# Designing a minibinder for a phage tail assembly chaperone

A phenylalanine juts from a strand of the target, the phage XkdN-like tail assembly chaperone (TAC) from Desulfuromonas thiophila, and meets aromatic side chains of a 72-residue minibinder.

Target: MKLQKMTQAWFDLPGDPDGAAFEIKHLRAGEIAKITEATSKRRFEFRKGESGELEPIPIFETDGAGERERVIAEAVAGWKNILDADGAPLECTAENRLRLCRELSEADFAALVLFVQDCRRKLAAEIKKQDEAREKN

Starting binder: GRSYRQRFIYADRSRSLTVDFEYPPGSTDTALLTILIRNPDGSVEVTRRRIRVPRSKAYAVYRRLVDLFFPQ

A model of the two together, with the target as the first chain:
């Protein structure tokens, strides 16, 4: 029996004056789908058709802010040097991962989104390399 | 026959994206695609085009548009 190699890793936040770092884990497609489902809803609006009968229009709605917050909150397994507004260390709890997303400035949140996405891309690439090496054996 | 319409909406704190697929009667693979972006300043950008996309793939197209307008 052989355990799969790396499914999470530490990444430094580039240029952060406090030396912030995040432990980011790989999210499987099923995990992402659950987040999308939890942040989306289906509804119908009805419009009169040409002959006066009501016709349903299916609408699929996603809370994009909620989706991105939950993806970050799920992908982040730990952090270092993340400080609250008073400069005290913020503990990496599930609640605080959401708090971070909600309380960062718009610019800092946008940067965090891009950073986490890049980390997840690197992890996915590494997993693909491991799978390809295994198939050759 | 009756046309078929499916609408997708994605919004965050600042912008919203509405993607509307309208299939003419008898069509399951060619749609009139409407892409509407509402920006924080209230401006609205609209693009309409005819696109060859089966009904079963409309969601995938929507998610690609989400990635385009809400990257990253």

All structures and binding outcomes here are computed, not measured.

That phenylalanine is target Phe60. The binder's first strand pairs with the strand carrying it, and the binder's helix lies alongside. Each design adds mutations to the working design, the best binder so far.

## Design 1: Y62T, R63S

On the binder's helix, Tyr62 rests against target Phe60 and hydrogen-bonds to target Thr62, while Arg63 salt-bridges to target Glu67. How does this variant compare with the starting binder?

Result: It probably underperforms. Neither new residue holds a contact, and binder Tyr59 also leaves Phe60. Threonine and serine seem too short to reach.

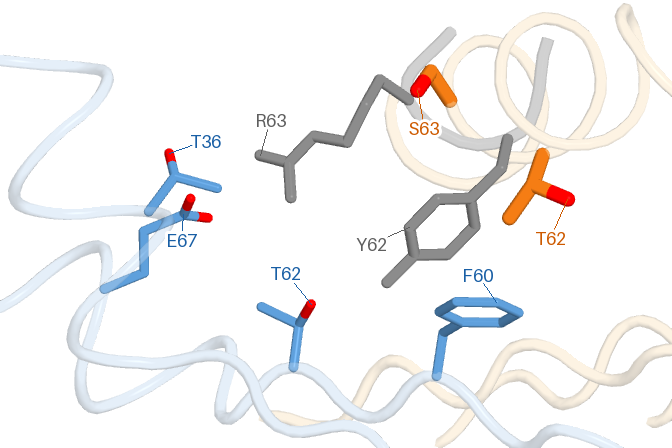
Y62T and R63S near target Phe60, Thr62 and Glu67, with old side chains gray, new ones orange and target residues blue. Dashes in these pictures mark polar contacts in a single prediction; the text goes by what most predictions agree on, which may be fewer bonds.

## Design 2: R2Y, F8M, R13Y

Binder loop residues Arg2 and Arg13 engage target Glu55 and the Cys101 backbone, and strand residue Phe8 meets target Phe60. Is weaker binding predicted?

Result: No, comparable binding is expected, and the working design stays. Tyr2 loses contact, while Met8 and Tyr13 only graze the target, suggesting that the original contacts are dispensable.

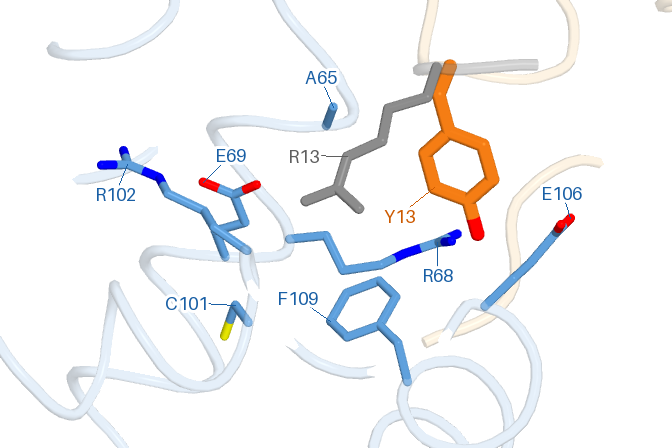
R13Y near target Ala65, Arg68, Cys101 and Phe109.

## Design 3: F8W, I9F, R13L

Binder Phe8 touches target Phe60, its neighbor Ile9 lies against target Ile59 and Glu61, and Arg13 reaches target Cys101. Do these mutations help, hurt or change nothing?

Result: They are predicted to hurt. Phe9 keeps its backbone pairing but loses Ile59, and Leu13 merely brushes target Arg68. Trp8 still meets Phe60, but binder Tyr59 does not, so the larger rings may crowd the interface.

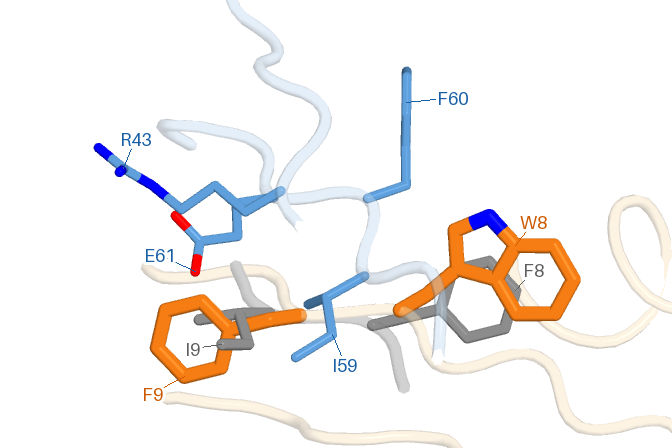
I9F and F8W near target Ile59, Phe60 and Glu61.

## Design 4: R7Y, F8Y, Q72E

The binder's Arg7 backbone pairs with target Pro58 and Phe60, Phe8 touches that same Phe60, and terminal Gln72 meets target Leu114. Is this variant worth pursuing?

Result: No, it is predicted to bind worse. Tyr8 keeps Phe60, and Glu72 shifts to target Gln117. Tyr7 gains target Ile57 but drops the Pro58 hydrogen bond, possibly fraying the strand pairing.

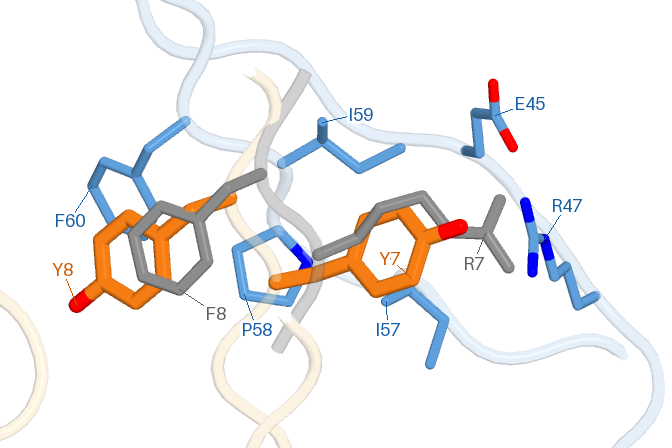
R7Y and F8Y near target Ile57, Pro58 and Phe60.

## Design 5: R5V, F8R, R13Y

Binder Arg5 lies on target Ile57, close to the like-charged Arg47. Binder Phe8 and Arg13 contact target Phe60 and Cys101. Is the interaction likely to be reinforced?

Result: No, it is predicted to be badly undermined. The pose changes: Val5 takes over the backbone partners of binder Arg7, Arg8 salt-bridges to target Glu67, and Tyr13 has no stable partner. The new charge pair may encourage the strand to slip.

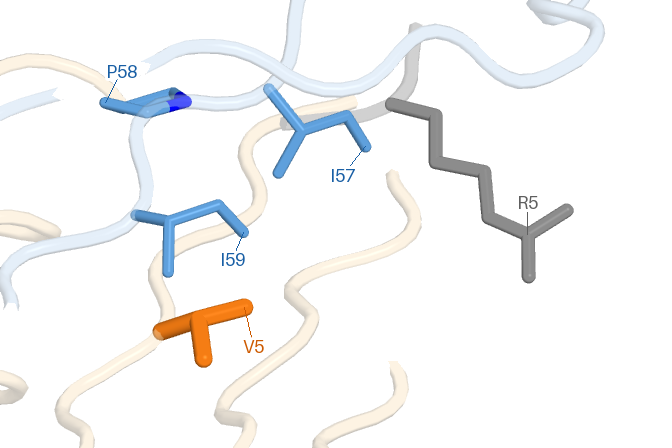
R5V near target Ile57, Pro58 and Ile59, with the old binder laid onto the variant's pose.

## Design 6: D12I, Y59R

Asp12 ends the binder's first strand against target Ala65, and helix residue Tyr59 touches target Phe60. Is this variant predicted to be an improvement?

Result: No, a large step backward. The model finds no reliable placement, so contacts cannot explain the loss.

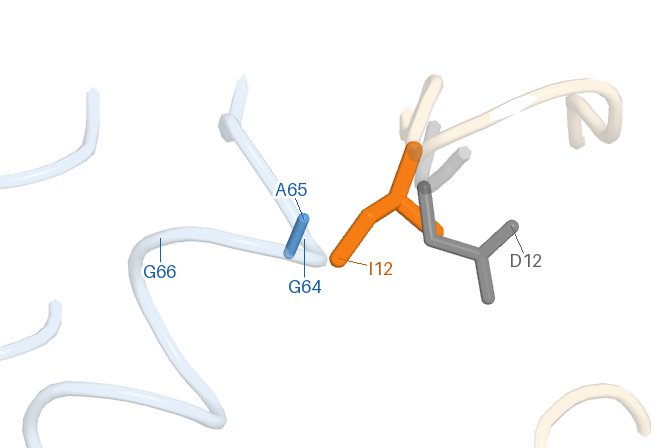
D12I near target Gly64 and Ala65, overlaid on the earlier pose.

## Design 7: Y10M, R13I

Binder strand residue Tyr10 covers target Thr62 and Gly64 and hydrogen-bonds to Glu67, while binder Arg13 reaches target Cys101. How does this variant compare with the working design?

Result: It probably falls far short. Ile13 settles on target Ala65, and Met10 keeps the packing but not the Glu67 bond. The missing tyrosine hydroxyl is a plausible cause, though not tested alone.

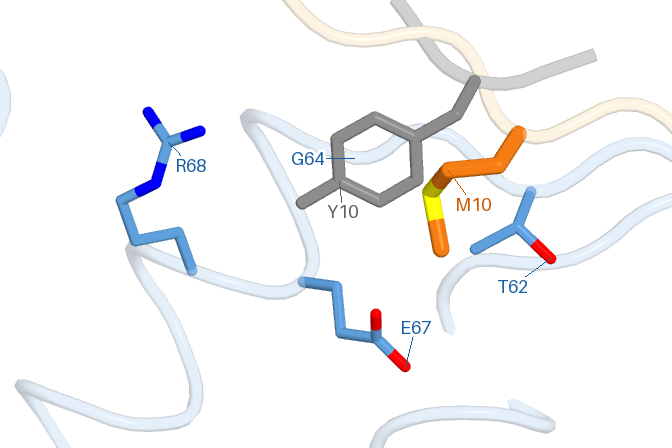
Y10M near target Thr62, Gly64 and Glu67.

## Design 8: A11K, K57R

Binder Ala11 pairs through its backbone with target Thr62 and Gly64, while helix residue Lys57 makes no lasting contact. Would one expect this variant to bind less well?

Result: No, better binding is expected, and both mutations enter the working design. Lys11 adds a backbone hydrogen bond to target Ala65, and binder Asp12 gains target Arg68. Arg57 stays out of contact, so the extended pairing is the likelier explanation.

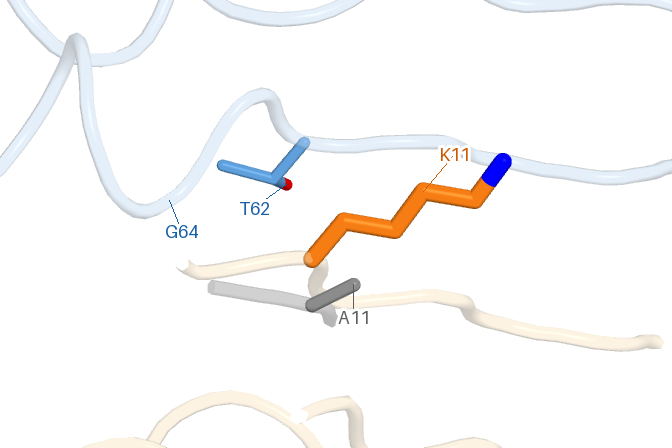
A11K near target Thr62 and Gly64.

## Design 9: I9Y, R15F

Binder Ile9 sits against target Ile59 and Glu61, while Arg15, on the binder's second strand, has no regular target partner. Are these mutations helpful, harmful or neutral?

Result: Very harmful, by prediction. No dependable pose emerges. As in design 3, a ring may fit poorly at position 9, but neither design isolates it.

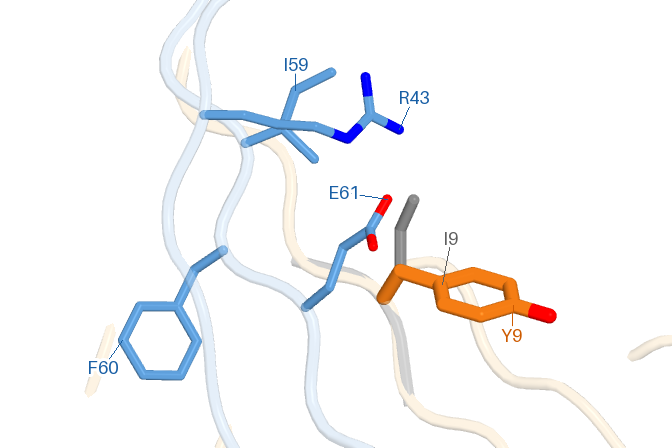
I9Y near target Ile59 and Glu61, overlaid on the earlier pose.

## Design 10: R13F, Y59F, P71G

Binder Arg13 now contacts target Glu69, Cys101 and Phe109. Binder Tyr59 touches target Phe60, and Pro71, in the tail, makes a backbone hydrogen bond to target Arg68. Is this variant worth pursuing?

Result: Yes, it is predicted to bind better and becomes the working design. Phe13 rests on target Ala65, Gly71 makes only glancing contact, and binder Lys11 gains a salt bridge to target Glu61. Phe59 reaches target Ala33 and Thr36 as well as Phe60. Shedding the hydroxyl may suit this largely nonpolar patch, though any of the three mutations could contribute.

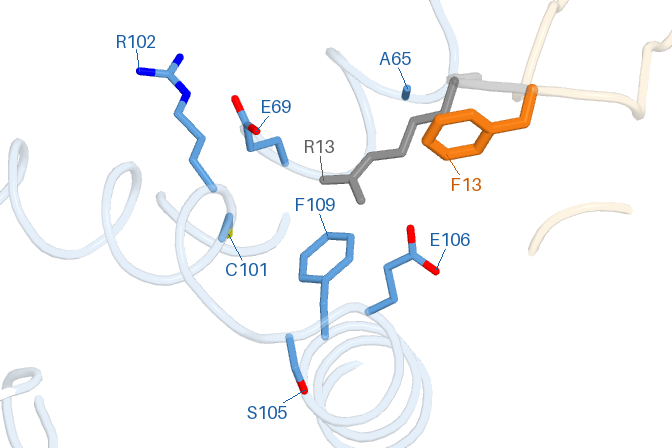
R13F near target Ala65, Glu69, Cys101 and Phe109.

## Design 11: R7W, I9L, Y10Q

Binder Arg7 and Ile9 pair with the target strand and share its Ile59, while Tyr10 hydrogen-bonds to target Glu67. Are these mutations likely to strengthen the interaction?

Result: No, severe weakening is predicted. Without a trustworthy pose, the cause among these three strand changes stays unresolved.

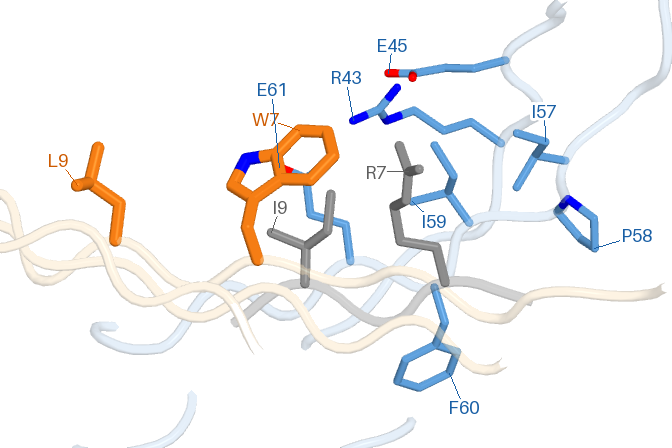
R7W and I9L near target Ile57, Ile59 and Glu61, overlaid on the earlier pose.

## Design 12: R5I, F59Y, Q72E

Binder Arg5 touches target Ile57, Phe59 spans target Ala33, Thr36 and Phe60, and Gln72 now meets target Arg68. Is an improvement predicted?

Result: No, a step backward. Ile5 adds packing against target Arg47, but Tyr59 retains only Phe60, and Glu72 puts negative charge near target Glu67. Either of the latter changes could be responsible.

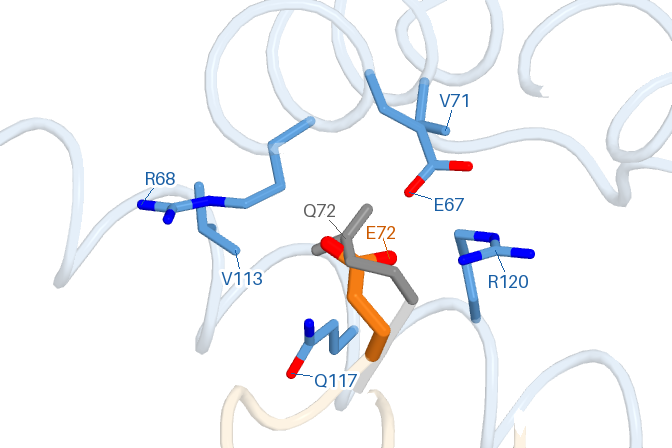
Q72E near target Glu67 and Arg68.

## Design 13: R7Y, K11R, F59Y

Binder Arg7 lies across target Ile57 and Ile59, Lys11 salt-bridges to target Glu61, and Phe59 covers the target's Ala33 patch. How does this variant fare against the working design?

Result: It probably does much worse. The binder cannot be placed with confidence, leaving no contacts to interpret, though both tyrosine mutations also appear in earlier losses.

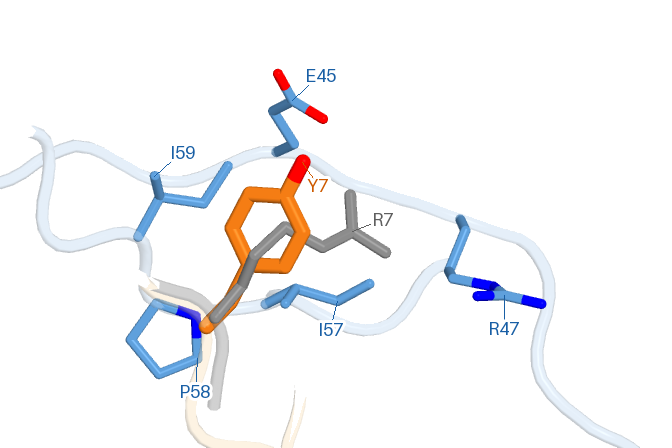
R7Y near target Glu45, Ile57 and Ile59, overlaid on the earlier pose.

## Design 14: S3G, R7V

Binder loop residue Ser3 has no persistent contact, whereas Arg7 lies along target Ile57 and Ile59. Is weaker binding expected?

Result: Yes, much weaker binding is predicted, with no convincing pose. Valine may be too short to replace arginine's packing, although glycine could also loosen the binder.

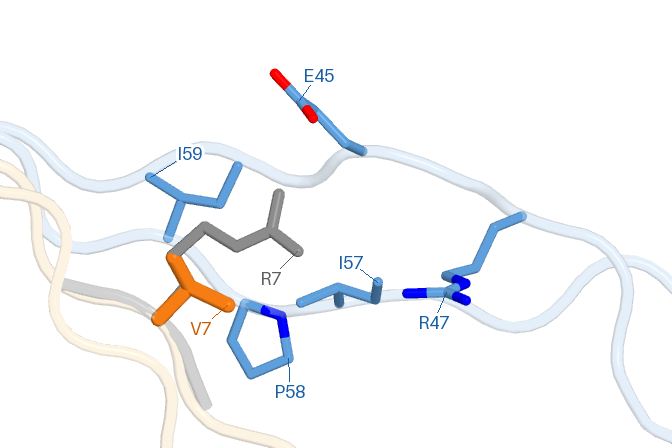
R7V near target Ile57, Pro58 and Ile59, overlaid on the earlier pose.

## Design 15: K11R, F13R, G71F

Binder Lys11 pairs with target Glu61, Phe13 touches target Ala65, and Gly71 skims target Gln117 and Arg120. Do the mutations help, hurt or neither?

Result: They are predicted to be neutral, and the working design stays. Arg11 keeps the salt bridge, Arg13 regains target Cys101 and Phe109, and Phe71 meets target Arg68 and Gln117. These gains may be offset as Arg11 nears the like-charged target Arg43 and binder Phe59 loses target Thr36.

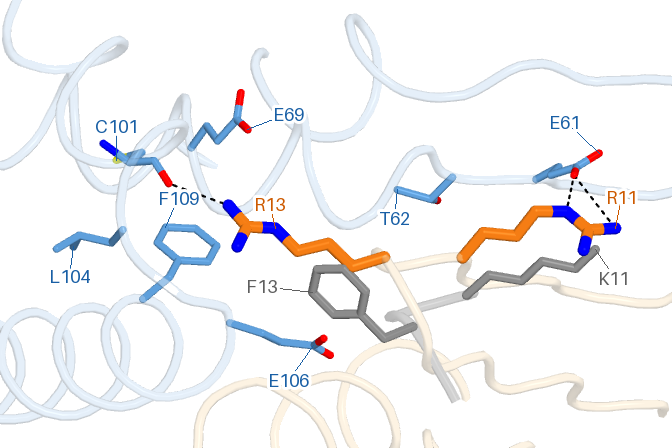
K11R and F13R near target Glu61, Cys101 and Phe109.

## Design 16: R7K, Y10R, K11M

Binder Arg7 covers target Ile57 and Ile59, while Tyr10 and Lys11 engage target Glu67 and Glu61, respectively. Does this variant merit pursuing?

Result: No, its modelled binding is worse. Lys7 and Arg10 form salt bridges to target Glu45 and Glu67, but Lys7 leaves Ile57, Arg10 approaches target Arg68, and Met11 gives up Glu61. The new charge pairs apparently fail to repay the repulsion and lost contacts.

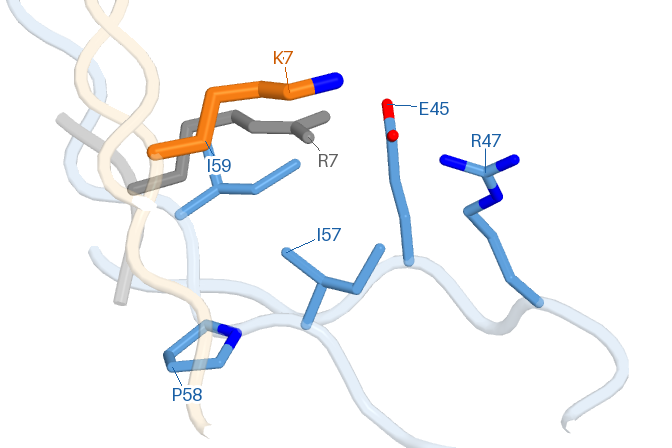
R7K near target Glu45, Ile57 and Ile59.

## Design 17: R5W, F59Y

Binder Arg5 rests on target Ile57 near Arg47, and binder Phe59 contacts target Ala33, Thr36 and Phe60. Is the interaction likely to be reinforced?

Result: No, it is predicted to be undermined. Trp5 lies against Arg47 and Ile57, while Tyr59 again loses Ala33 and Thr36. The echo of design 12 points to the hydroxyl, although both designs also replace Arg5.

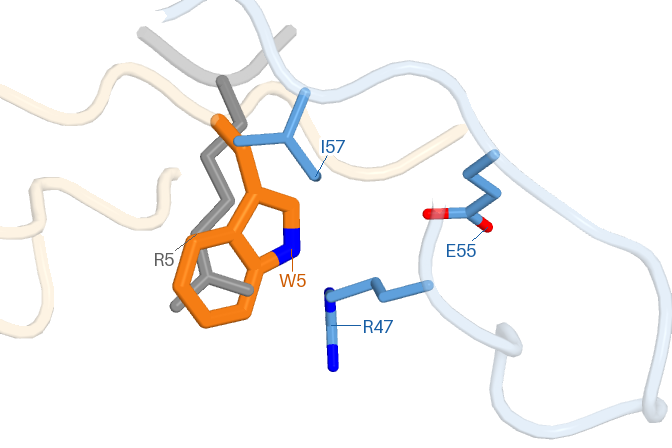
R5W near target Arg47, Glu55 and Ile57.

## What this target wants from a binder

The best predicted binder is design 10, which carries A11K, R13F, K57R, Y59F and P71G.

Final binder: GRSYRQRFIYKDFSRSLTVDFEYPPGSTDTALLTILIRNPDGSVEVTRRRIRVPRSRAFAVYRRLVDLFFGQ

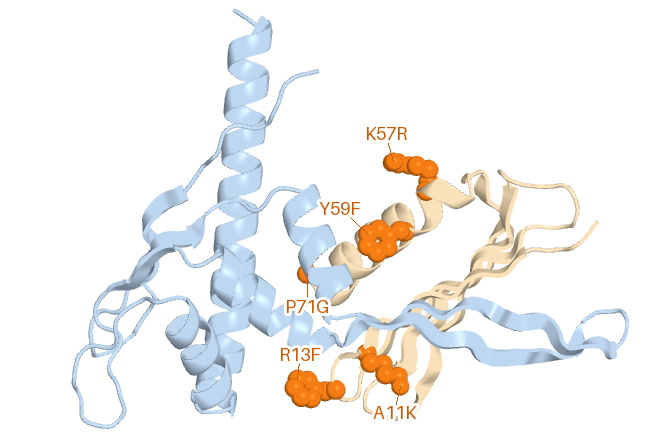
The final complex, with the target pale blue, the binder pale orange and side chains that differ from the start as orange spheres.

The predictions favor a binder strand that pairs with the target from Pro58 to Gly64 through the backbones of positions 7, 9 and 11. Side-chain preferences are inferences, because mutations always come in groups. Position 7 appears to suit a long arginine across target Ile57 and Ile59, and position 9 a branched isoleucine. Position 10 suits a tyrosine that both packs and hydrogen-bonds to target Glu67, and position 11 a positive charge facing target Glu61.

On the binder's helix, the predictions favor Phe59 and Tyr62 around target Phe60, with Phe59 also reaching target Ala33, and Arg63 paired with target Glu67. Loop positions 2, 13 and 71 look more forgiving.

The predictions disfavor designs with aromatic rings at 7 or 9, valine at 7, arginine at 8 or 59, a replacement for Tyr10, or short side chains at both 62 and 63.